Side-chain edits in an antibody Fv directed at a Geoglobus HMA domain-containing protein

A surface built from β-strands and crowded with charged side chains poses a difficult chemical problem for a binder. Its lysines, arginines and glutamates are flexible and well hydrated, and covering them is costly unless new polar partners replace the displaced water. The site considered here, on an HMA domain-containing protein from Geoglobus, was of this kind, with valines interspersed among charges of both signs. All structures and all changes in binding described below were computational predictions, and none was checked by experiment.

Target sequence, which may represent one domain of the protein: MRVKLELSGLTCHGCMMTVKNVLTKEGAKVVSIDLRSAEIEVDGDVERYIKAIERFGYSAKVVEASEP

Starting Fv: VH: QVQLVQSGAEVKKTGSSVKVSCKASGYTDTSFYIHWVRQAPGQALEWMGHFDLRDDKTKYNDKFKGRVTLTVDRSMSTAYMELSSLRSEDTAMYYCKTRHMDLDYWGQGTMVTVSS VL: DIVMTQSPDSLAVSLGERATINCKSSQSLFIKNVRLHSLTWYQQKPGQPPKLLIYWADRRASGVPDRFSGSGSGTDFTLTISSLQAEDVAVYYCQNSIKGRLTFGQGTKVEIK

A model of the two together, with the target as the first chain:
């Protein structure tokens, strides 16, 4: 499933790379990322990725998803 | 920017088969499914099945199982729907459709008329 | 198999008035993976393919006027046209997508009173 996350709290390129690494370690394929959003391919519950991002002090929410 | 262009109208006899094409132009490889949906005159939309572009597997509406065959020719960017053993109740407009996130694409429709 | 039931089958509304269309599914349309409901609204005018209005129950598609809104959760969903315009005369369908299977409601015809 392809999902677009809205990201909050990212202020620099280093923050963006942190989020990219977090998502990759949780098993998501990062299609694209910037300071405000990430597009990822995932299999399973998206909540675990959101919680992983939140552990680093950022926030994320699902704003788009591909047809289930 | 995706456009789905379907083959022209068909007039068929009961017991024969029809094969409708759906050619994508400006196509990107981000879609998961190519769906086929039909609509008999004055009736609701009816899902026939899909071809999954990720693994080339198909899924069919049980109503049509055994009569519908969905294929894709990737070199021509063209999807095909074949319906066999045609009946008069198969008279309908046939659509291909796909979706990329918030972008929804439908072919223009192919009218198939089935008569004795 | 999920059954989608719309009500009413037809609706006559005066210009500028509110139109309300209901859609009920036989099972929850909640998609756990993304915490969203797989409920889509289409508008179809004669001789045309359906046009996407609302997806994920409450998200307006690009280019769709603000007077269209979707709401609901679980099994009960609503399409609202806050101020009906002449160009809104059409048949409206709710639709779900579960594991690549699409199911449509029977449609609701909206006319001007």
């Amino acid at each position: 499933m392809r999902v677009k996350l809205e990201l909050s709290g990212l202020t620099c390129h280093g923050c963006m790379m942190t989020v990219k690494n977090v998502l990759t370690k949780e098993g998501a394929k990062v299609v694209s990322i910037d300071l405000r959003s990430a597009e990822i391919e995932v299999d399973g519950d998206v909540e675990r990725y959101i919680k992983a991002i939140e552990r680093f002090g950022y926030s994320a929410k699902v704003v788009e998803a591909s047809e289930p | 920017q995706v456009q789905l262009v379907q083959s022209g109208a068909e007039v068929k006899k009961t017991g024969s088969s029809v094969k409708v094409s759906c050619k994508a132009s400006g196509y990107t490889d981000t879609s998961f499914y190519i769906h086929w949906v039909r609509q008999a005159p004055g009736q609701a939309l009816e899902w026939m099945g899909h071809f999954d572009l990720r693994d080339d597997k198909t899924k069919y509406n049980d109503k049509f199982k055994g009569r519908v065959t969905l294929t894709v020719d990737r070199s021509m960017s063209t999807a095909y729907m074949e319906l066999s053993s045609l009946r008069s109740e198969d008279t309908a407009m046939y659509y291909c459709k796909t979706r990329h996130m918030d972008l929804d694409y439908w072919g223009q429709g192919t009218m198939v008329t089935v008569s004795s | 198999d999920i059954v989608m039931t719309q009500s009413p089958d037809s609706l006559a509304v005066s210009l500028g008035e509110r139109a309300t269309i209901n859609c009920k599914s036989s099972q929850s349309l909640f998609i756990k993976n993304v915490r969203l409901h797989s409920l889509t609204w289409y508008q179809q005018k004669p001789g045309q393919p359906p046009k996407l209005l609302i997806y994920w129950a409450d998200r307006r598609a690009s280019g769709v006027p603000d007077r269209f809104s979707g709401s609901g959760s679980g099994t009960d969903f609503t399409l609202t046209i806050s101020s009906l315009q002449a160009e809104d005369v059409a048949v409206y369908y709710c639709q779900n997508s579960i594991k690549g299977r699409l199911t449509f409601g029977q449609g609701t015809k909206v006319e001007i009173k």

Binder residues are marked HC (heavy chain) or LC (light chain), and numbering is sequential along each chain rather than by an antibody convention. A script chose the edits, and each trial was made on, and compared with, the best design up to that point, termed the current lead. The starting Fv, which held that role first, could not be placed reliably on the target.

Trial 1. In the HC T30→Y + HC M101→I + LC N33→Y + LC S38→V variant, predicted recognition of the target was poorer than in the current lead. The edits put aromatic rings in place of small polar groups in CDR-H1 and CDR-L1, and introduced β-branched side chains in CDR-H3 and CDR-L1. Neither design had a dependable binding geometry, so the decline could not be traced to any contact.

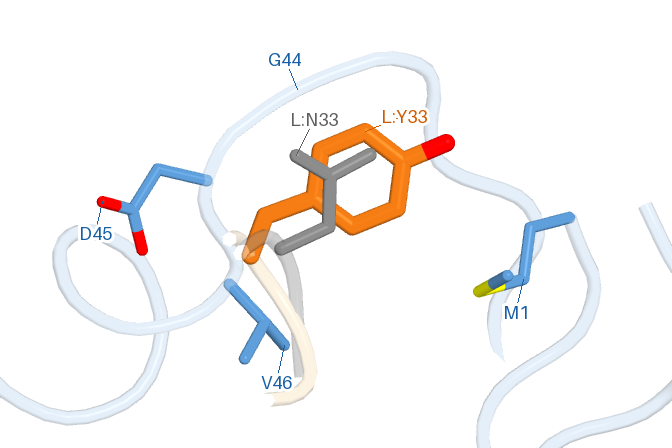
LC N33→Y near target M1, G44, D45 and V46, with the old side chain in gray, the new one in orange and target residues in blue. Throughout, dashed lines are the polar contacts of just the one model drawn; the text follows the consensus of the predictions, so the two can differ.

Trial 2. Given HC T30→S, the binder was expected to bind the target about as well as before. This CDR-H1 edit removed a methyl group and kept the hydroxyl. Placement on the target remained uncertain with either residue, and the methyl group seemed to matter little in this background. The starting Fv remained the current lead.

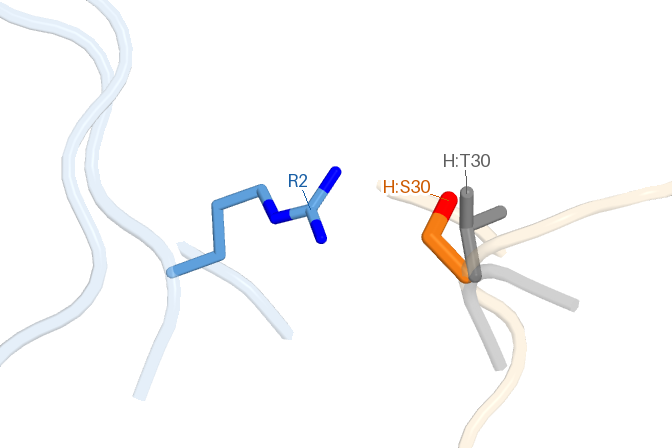
HC T30→S, shown with target R2.

Trial 3. In the model, LC N33→S + LC S38→M + LC S97→M + LC L102→R appeared to leave the binder worse at binding the target. An amide was shortened to a hydroxyl, two serines became long nonpolar residues, and CDR-L3 acquired a positive charge. With no reliable complex before or after, contacts offered no explanation, and the edits were discarded.

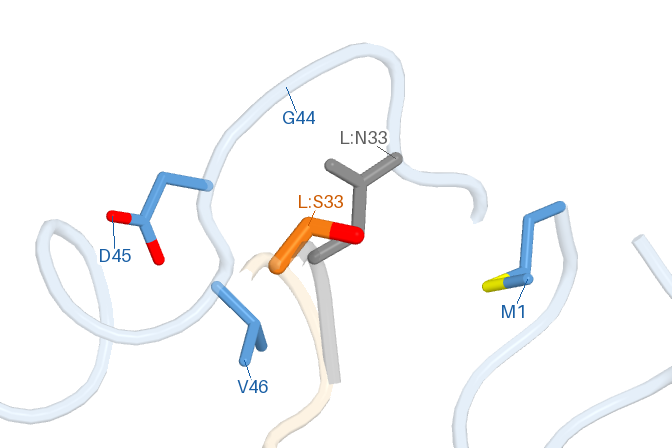
LC N33→S, shown with target M1, G44, D45 and V46.

Trial 4. For the HC D102→Q + LC I31→A + LC L36→V + LC I98→Y variant, computed recognition was poorer than for the current lead. The set removed a negative charge from CDR-H3, trimmed two aliphatic side chains in CDR-L1 and added a ring to CDR-L3. Loss of nonpolar surface in CDR-L1 was one possible cause, but neither design was positioned well enough to show it.

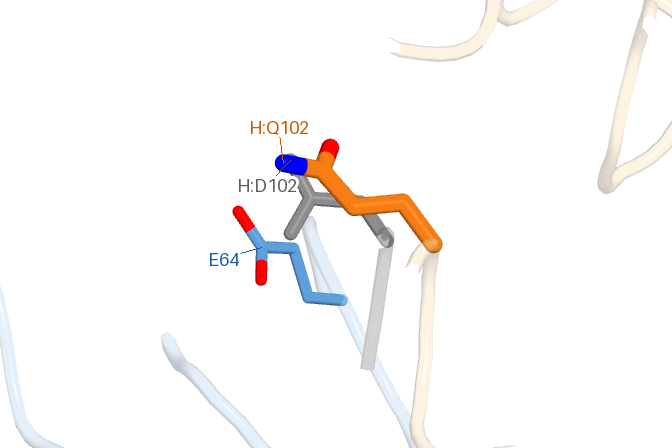
HC D102→Q, shown with target E64.

Trial 5. With HC S31→L, the binder was predicted to bind the target better, and the variant became the current lead. A defined complex emerged, in which the new CDR-H1 leucine only grazed target K4. Leucine can lie against the methylene groups of a lysine, but so marginal a contact hardly accounted for the gain, and an effect on loop conformation was also plausible. Because the edit was made alone, the improvement could be assigned to it.

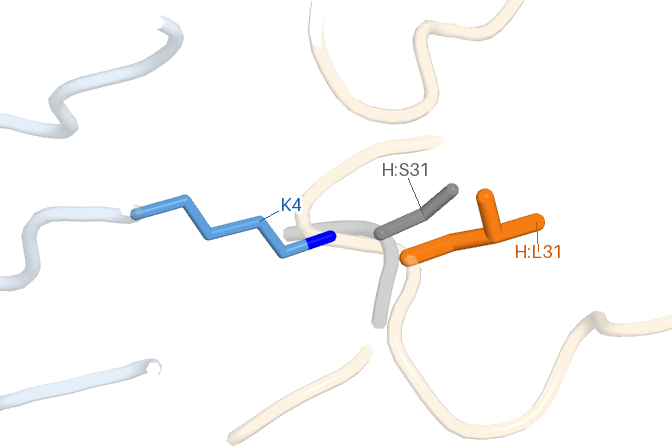
HC S31→L beside target K4, with the two binders superposed.

Trial 6. As modelled, HC R99→Y + HC M101→T + LC R35→H + LC R59→Y left the binder far worse at binding the target. In the current lead, HC R99 rested against target E64, while HC M101 lay across target E6, S37 and V63 and hydrogen-bonded through its backbone to E64. LC R35 contacted target D45 and E47, forming a salt bridge with D45. LC R59 hydrogen-bonded to the backbone of target V62, although it sat near the like charge of target K61. The variant had no reliable placement. Losing the long methionine and the salt bridge probably outweighed any relief of repulsion, but the individual effects were not separable.

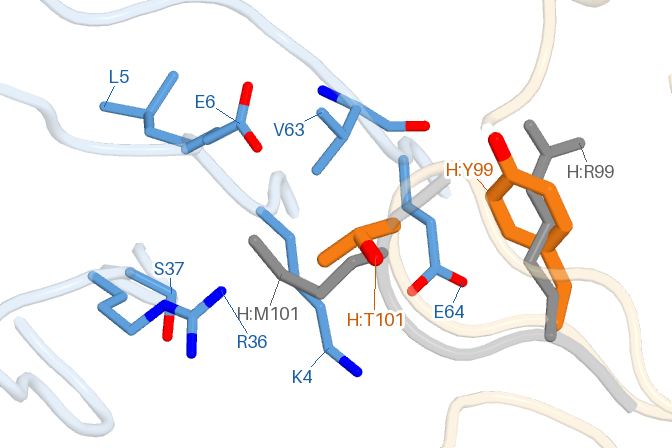
HC R99→Y + HC M101→T overlaid on the earlier design's pose, with target residues including E6, S37, V63 and E64.

Trial 7. In the HC D102→E + LC I31→R variant, recognition was predicted to be far poorer than in the current lead. The original residues made only glancing contacts, HC D102 with target V63 and LC I31 with target M1 and E67, yet the variant lost its defined binding geometry. Those contacts did not explain so large a decline. An arginine near target E67 might have seemed complementary, but no such benefit was evident in this pair of edits.

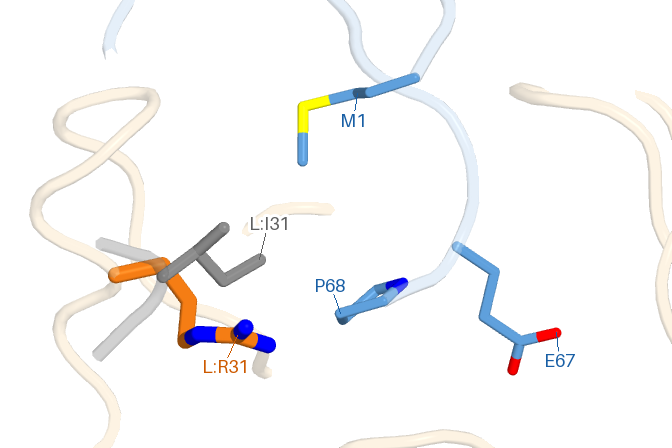
LC I31→R, shown with target M1, E67 and P68.

Trial 8. Given HC H100→Q, the binder was expected to bind the target worse. The CDR-H3 histidine had brushed target K4 and E64, whereas glutamine kept only the light contact with E64. The ring may have helped to cover the lysine or to shape the loop in this background, although the change in contacts was small. The current lead was retained.

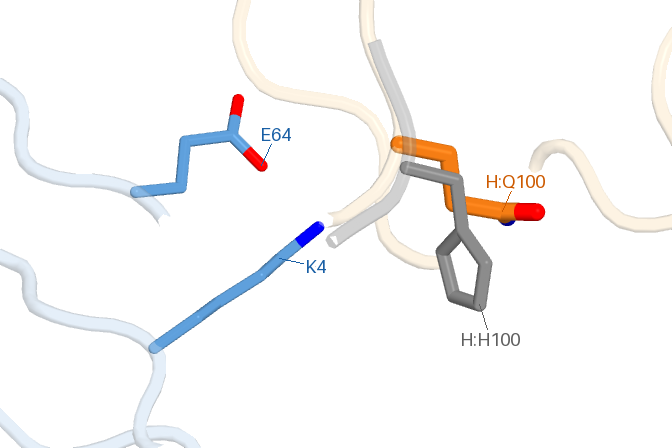
HC H100→Q, shown with target K4 and E64.

Trial 9. In the model, HC T30→R + HC D52→S + HC H100→Y + LC R59→K appeared to leave the binder much worse at binding the target. Beforehand, the HC T30 backbone hydrogen-bonded to target K4, HC D52 formed a salt bridge with target R2, HC H100 lightly met target K4 and E64, and LC R59 bonded to the backbone of target V62. Afterward, no dependable complex was obtained. Removing an acid and adding a base near target R2 and K4 plausibly spoiled the charge match, though the other edits may have contributed.

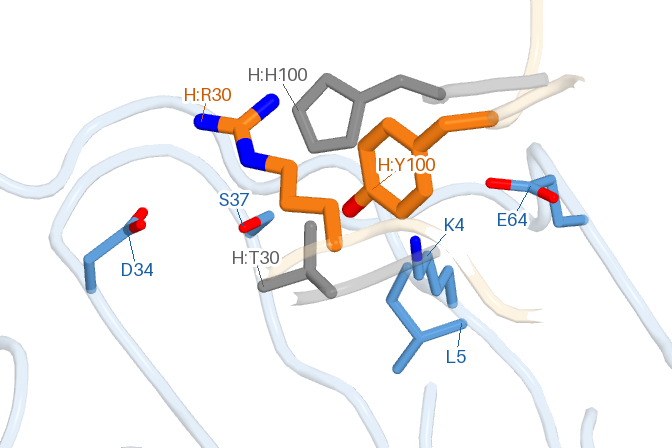
HC T30→R + HC H100→Y overlaid on the earlier design's pose, with target K4, L5, D34, S37 and E64.

Trial 10. For the HC D52→T + HC R99→Q + LC R35→Q + LC Y55→Q variant, computed recognition fell below that of the current lead. Neutral residues replaced HC D52 and LC R35, the salt-bridge partners of target R2 and D45. HC R99 had lain against target E64, and the framework residue LC Y55 had skimmed target K61 and V63. The variant could not be positioned with confidence, consistent with neutral polar groups being poor substitutes for matched charges, although no edit was isolated.

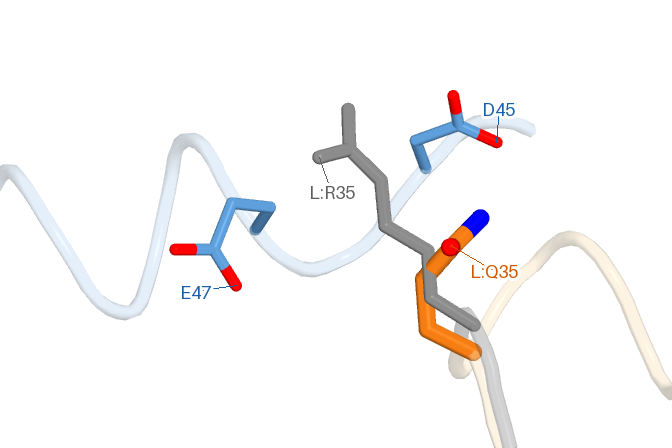
LC R35→Q, shown with target D45 and E47.

Trial 11. With HC T30→L + HC R99→D, the binder was predicted to bind the target far worse. HC T30 had offered a backbone hydrogen bond to target K4, and HC R99 had lain alongside target E64, but the variant had no settled orientation. Leucine could in principle have kept a backbone bond, whereas aspartate would have brought a negative charge toward the glutamate. Repulsion was therefore a reasonable inference, without excluding a cost from the leucine.

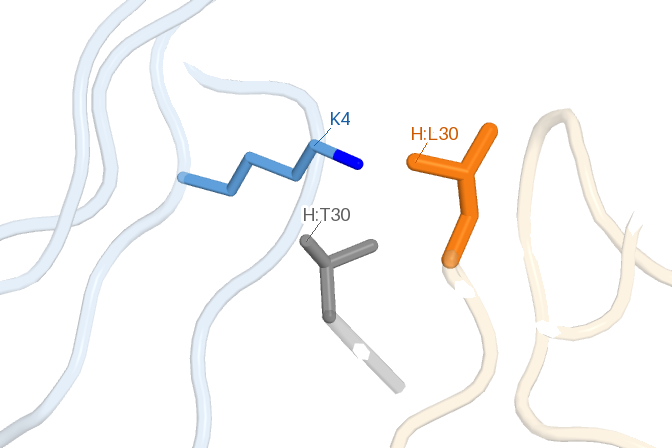
HC T30→L, shown with target K4.

Trial 12. As modelled, HC T30→N + HC L103→T left the binder far better at binding the target, and both edits entered the current lead. HC N30 preserved the backbone hydrogen bond to target K4, and neither residue at HC 103 made a persistent target contact. Elsewhere, HC Y33 gained a hydrogen bond to target R2, and HC F32 lost contact with target A65. These modest shifts did not explain the size of the gain. An adjustment of CDR-H1 or CDR-H3 conformation was possible, and neither edit could be credited alone.

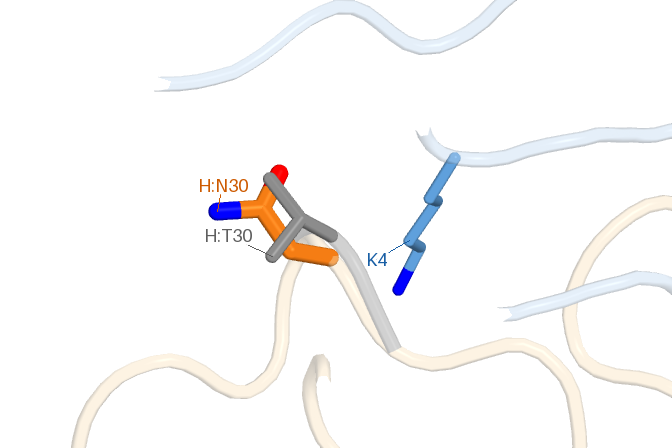
HC T30→N, shown with target K4.

Trial 13. In the HC M101→V variant, predicted recognition was poorer than in the current lead. Methionine had spanned target K4, E6, S37 and V63. Valine kept the backbone hydrogen bond to target E64, but its side chain reached only V63, and the contact between HC R99 and target E64 also disappeared. This single edit suggested that nonpolar character was insufficient here, and that the length and flexibility of methionine let it reach across neighboring strands. Methionine was kept.

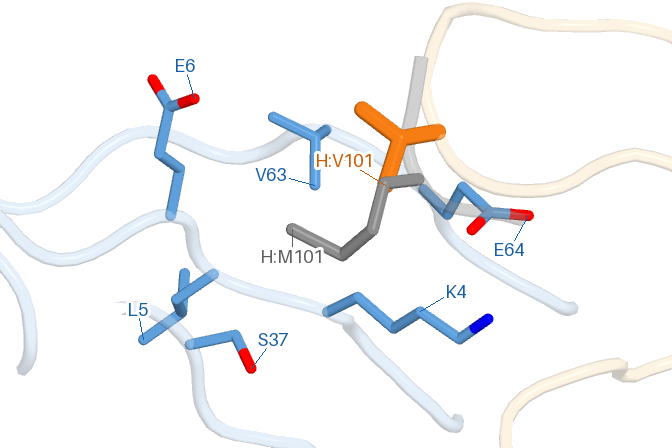
HC M101→V, shown with target K4, L5, E6, S37, V63 and E64.

Trial 14. Given HC F32→W + HC Y33→F + HC H100→Q + LC D58→S, the binder was expected to bind the target better, and all four edits were carried forward. HC W32 retained the phenylalanine's contacts with target R2, K4, E39, E64 and S66, added V3 and A65, and hydrogen-bonded to E39, as an indole NH can and a phenyl ring cannot. HC F33 stayed against target S66 but gave up the tyrosine's hydrogen bonds to target R2, S66 and the E67 backbone. HC Q100 grazed target E64 without the histidine's light contact with K4, and LC 58 had no lasting target contact in either form. Tryptophan offered the most visible explanation, but it was not tested alone. HC H100→Q had been unfavorable in trial 8, so its cost was either outweighed or altered by the new background.

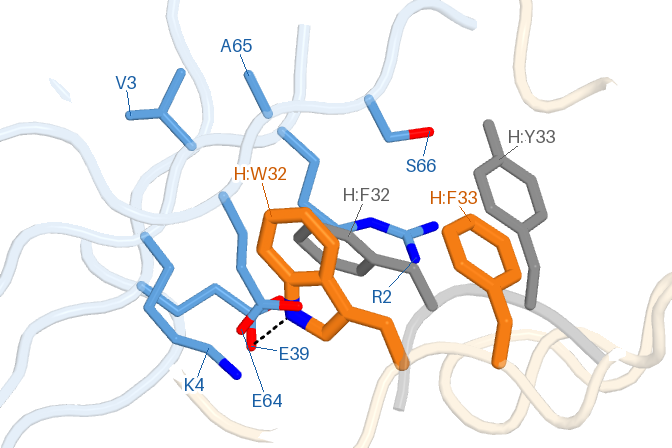
HC F32→W + HC Y33→F, shown with target R2, V3, K4, E39, E64, A65 and S66.

Trial 15. In the model, LC V34→R appeared to leave the binder far worse at binding the target. The CDR-L1 valine had nestled against target V46 and V62, and with arginine the complex was no longer reliably defined. A long, charged side chain probably could not be accommodated in this small nonpolar patch, despite the acidic residues nearby. The edit was discarded.

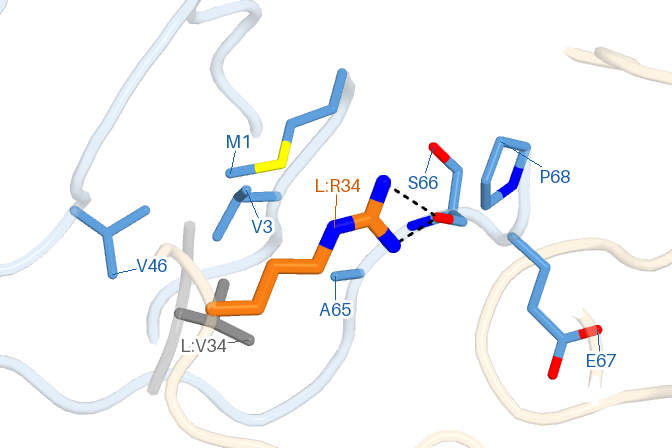
LC V34→R, shown with target residues including M1, V3, V46 and E67.

The best design overall was that of trial 14, which carried HC T30→N + HC S31→L + HC F32→W + HC Y33→F + HC H100→Q + HC L103→T + LC D58→S. It was predicted to bind far better than the starting Fv, and its interface was modelled with confidence.

Final Fv: VH: QVQLVQSGAEVKKTGSSVKVSCKASGYTDNLWFIHWVRQAPGQALEWMGHFDLRDDKTKYNDKFKGRVTLTVDRSMSTAYMELSSLRSEDTAMYYCKTRQMDTDYWGQGTMVTVSS VL: DIVMTQSPDSLAVSLGERATINCKSSQSLFIKNVRLHSLTWYQQKPGQPPKLLIYWASRRASGVPDRFSGSGSGTDFTLTISSLQAEDVAVYYCQNSIKGRLTFGQGTKVEIK

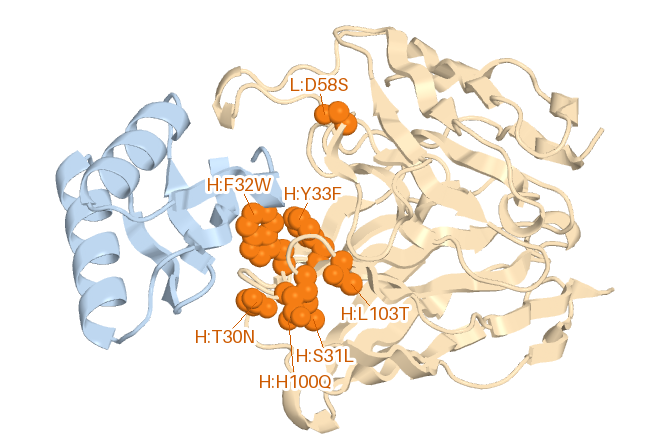
The whole final complex, with the target in pale blue, the binder in pale orange and side chains that differ from the start as orange spheres.

Taken together, the predictions favored nonpolar side chains fitted to the local shape of the target. Single edits supported a long, flexible methionine at HC 101 across target K4, E6, S37 and V63, a compact valine at LC 34 against target V46 and V62, and leucine over serine at HC 31. Combined edits supported a large aromatic hydrogen-bond donor at HC 32 near target E39, and small polar residues at HC 30 and HC 103. LC I31, LC L36 and LC W56 added cover over target M1, V62 and A65.

Around these contacts, the favored designs matched charges locally: an acid at HC 52 for target R2, and arginines at HC 54, HC 99 and LC 35 for target E39, E64 and D45, respectively. Hydrogen bonds from LC N33, LC W56 and LC R59 to the target backbone, and from the backbones of HC N30, HC M101 and LC K99, also held the modelled interface, although their separate contributions were not established. The predictions disfavored shortening HC 101, placing arginine at LC 34 and, on the weaker evidence of combined edits, putting bulky residues at HC 30 or neutralizing or reversing the matched charges.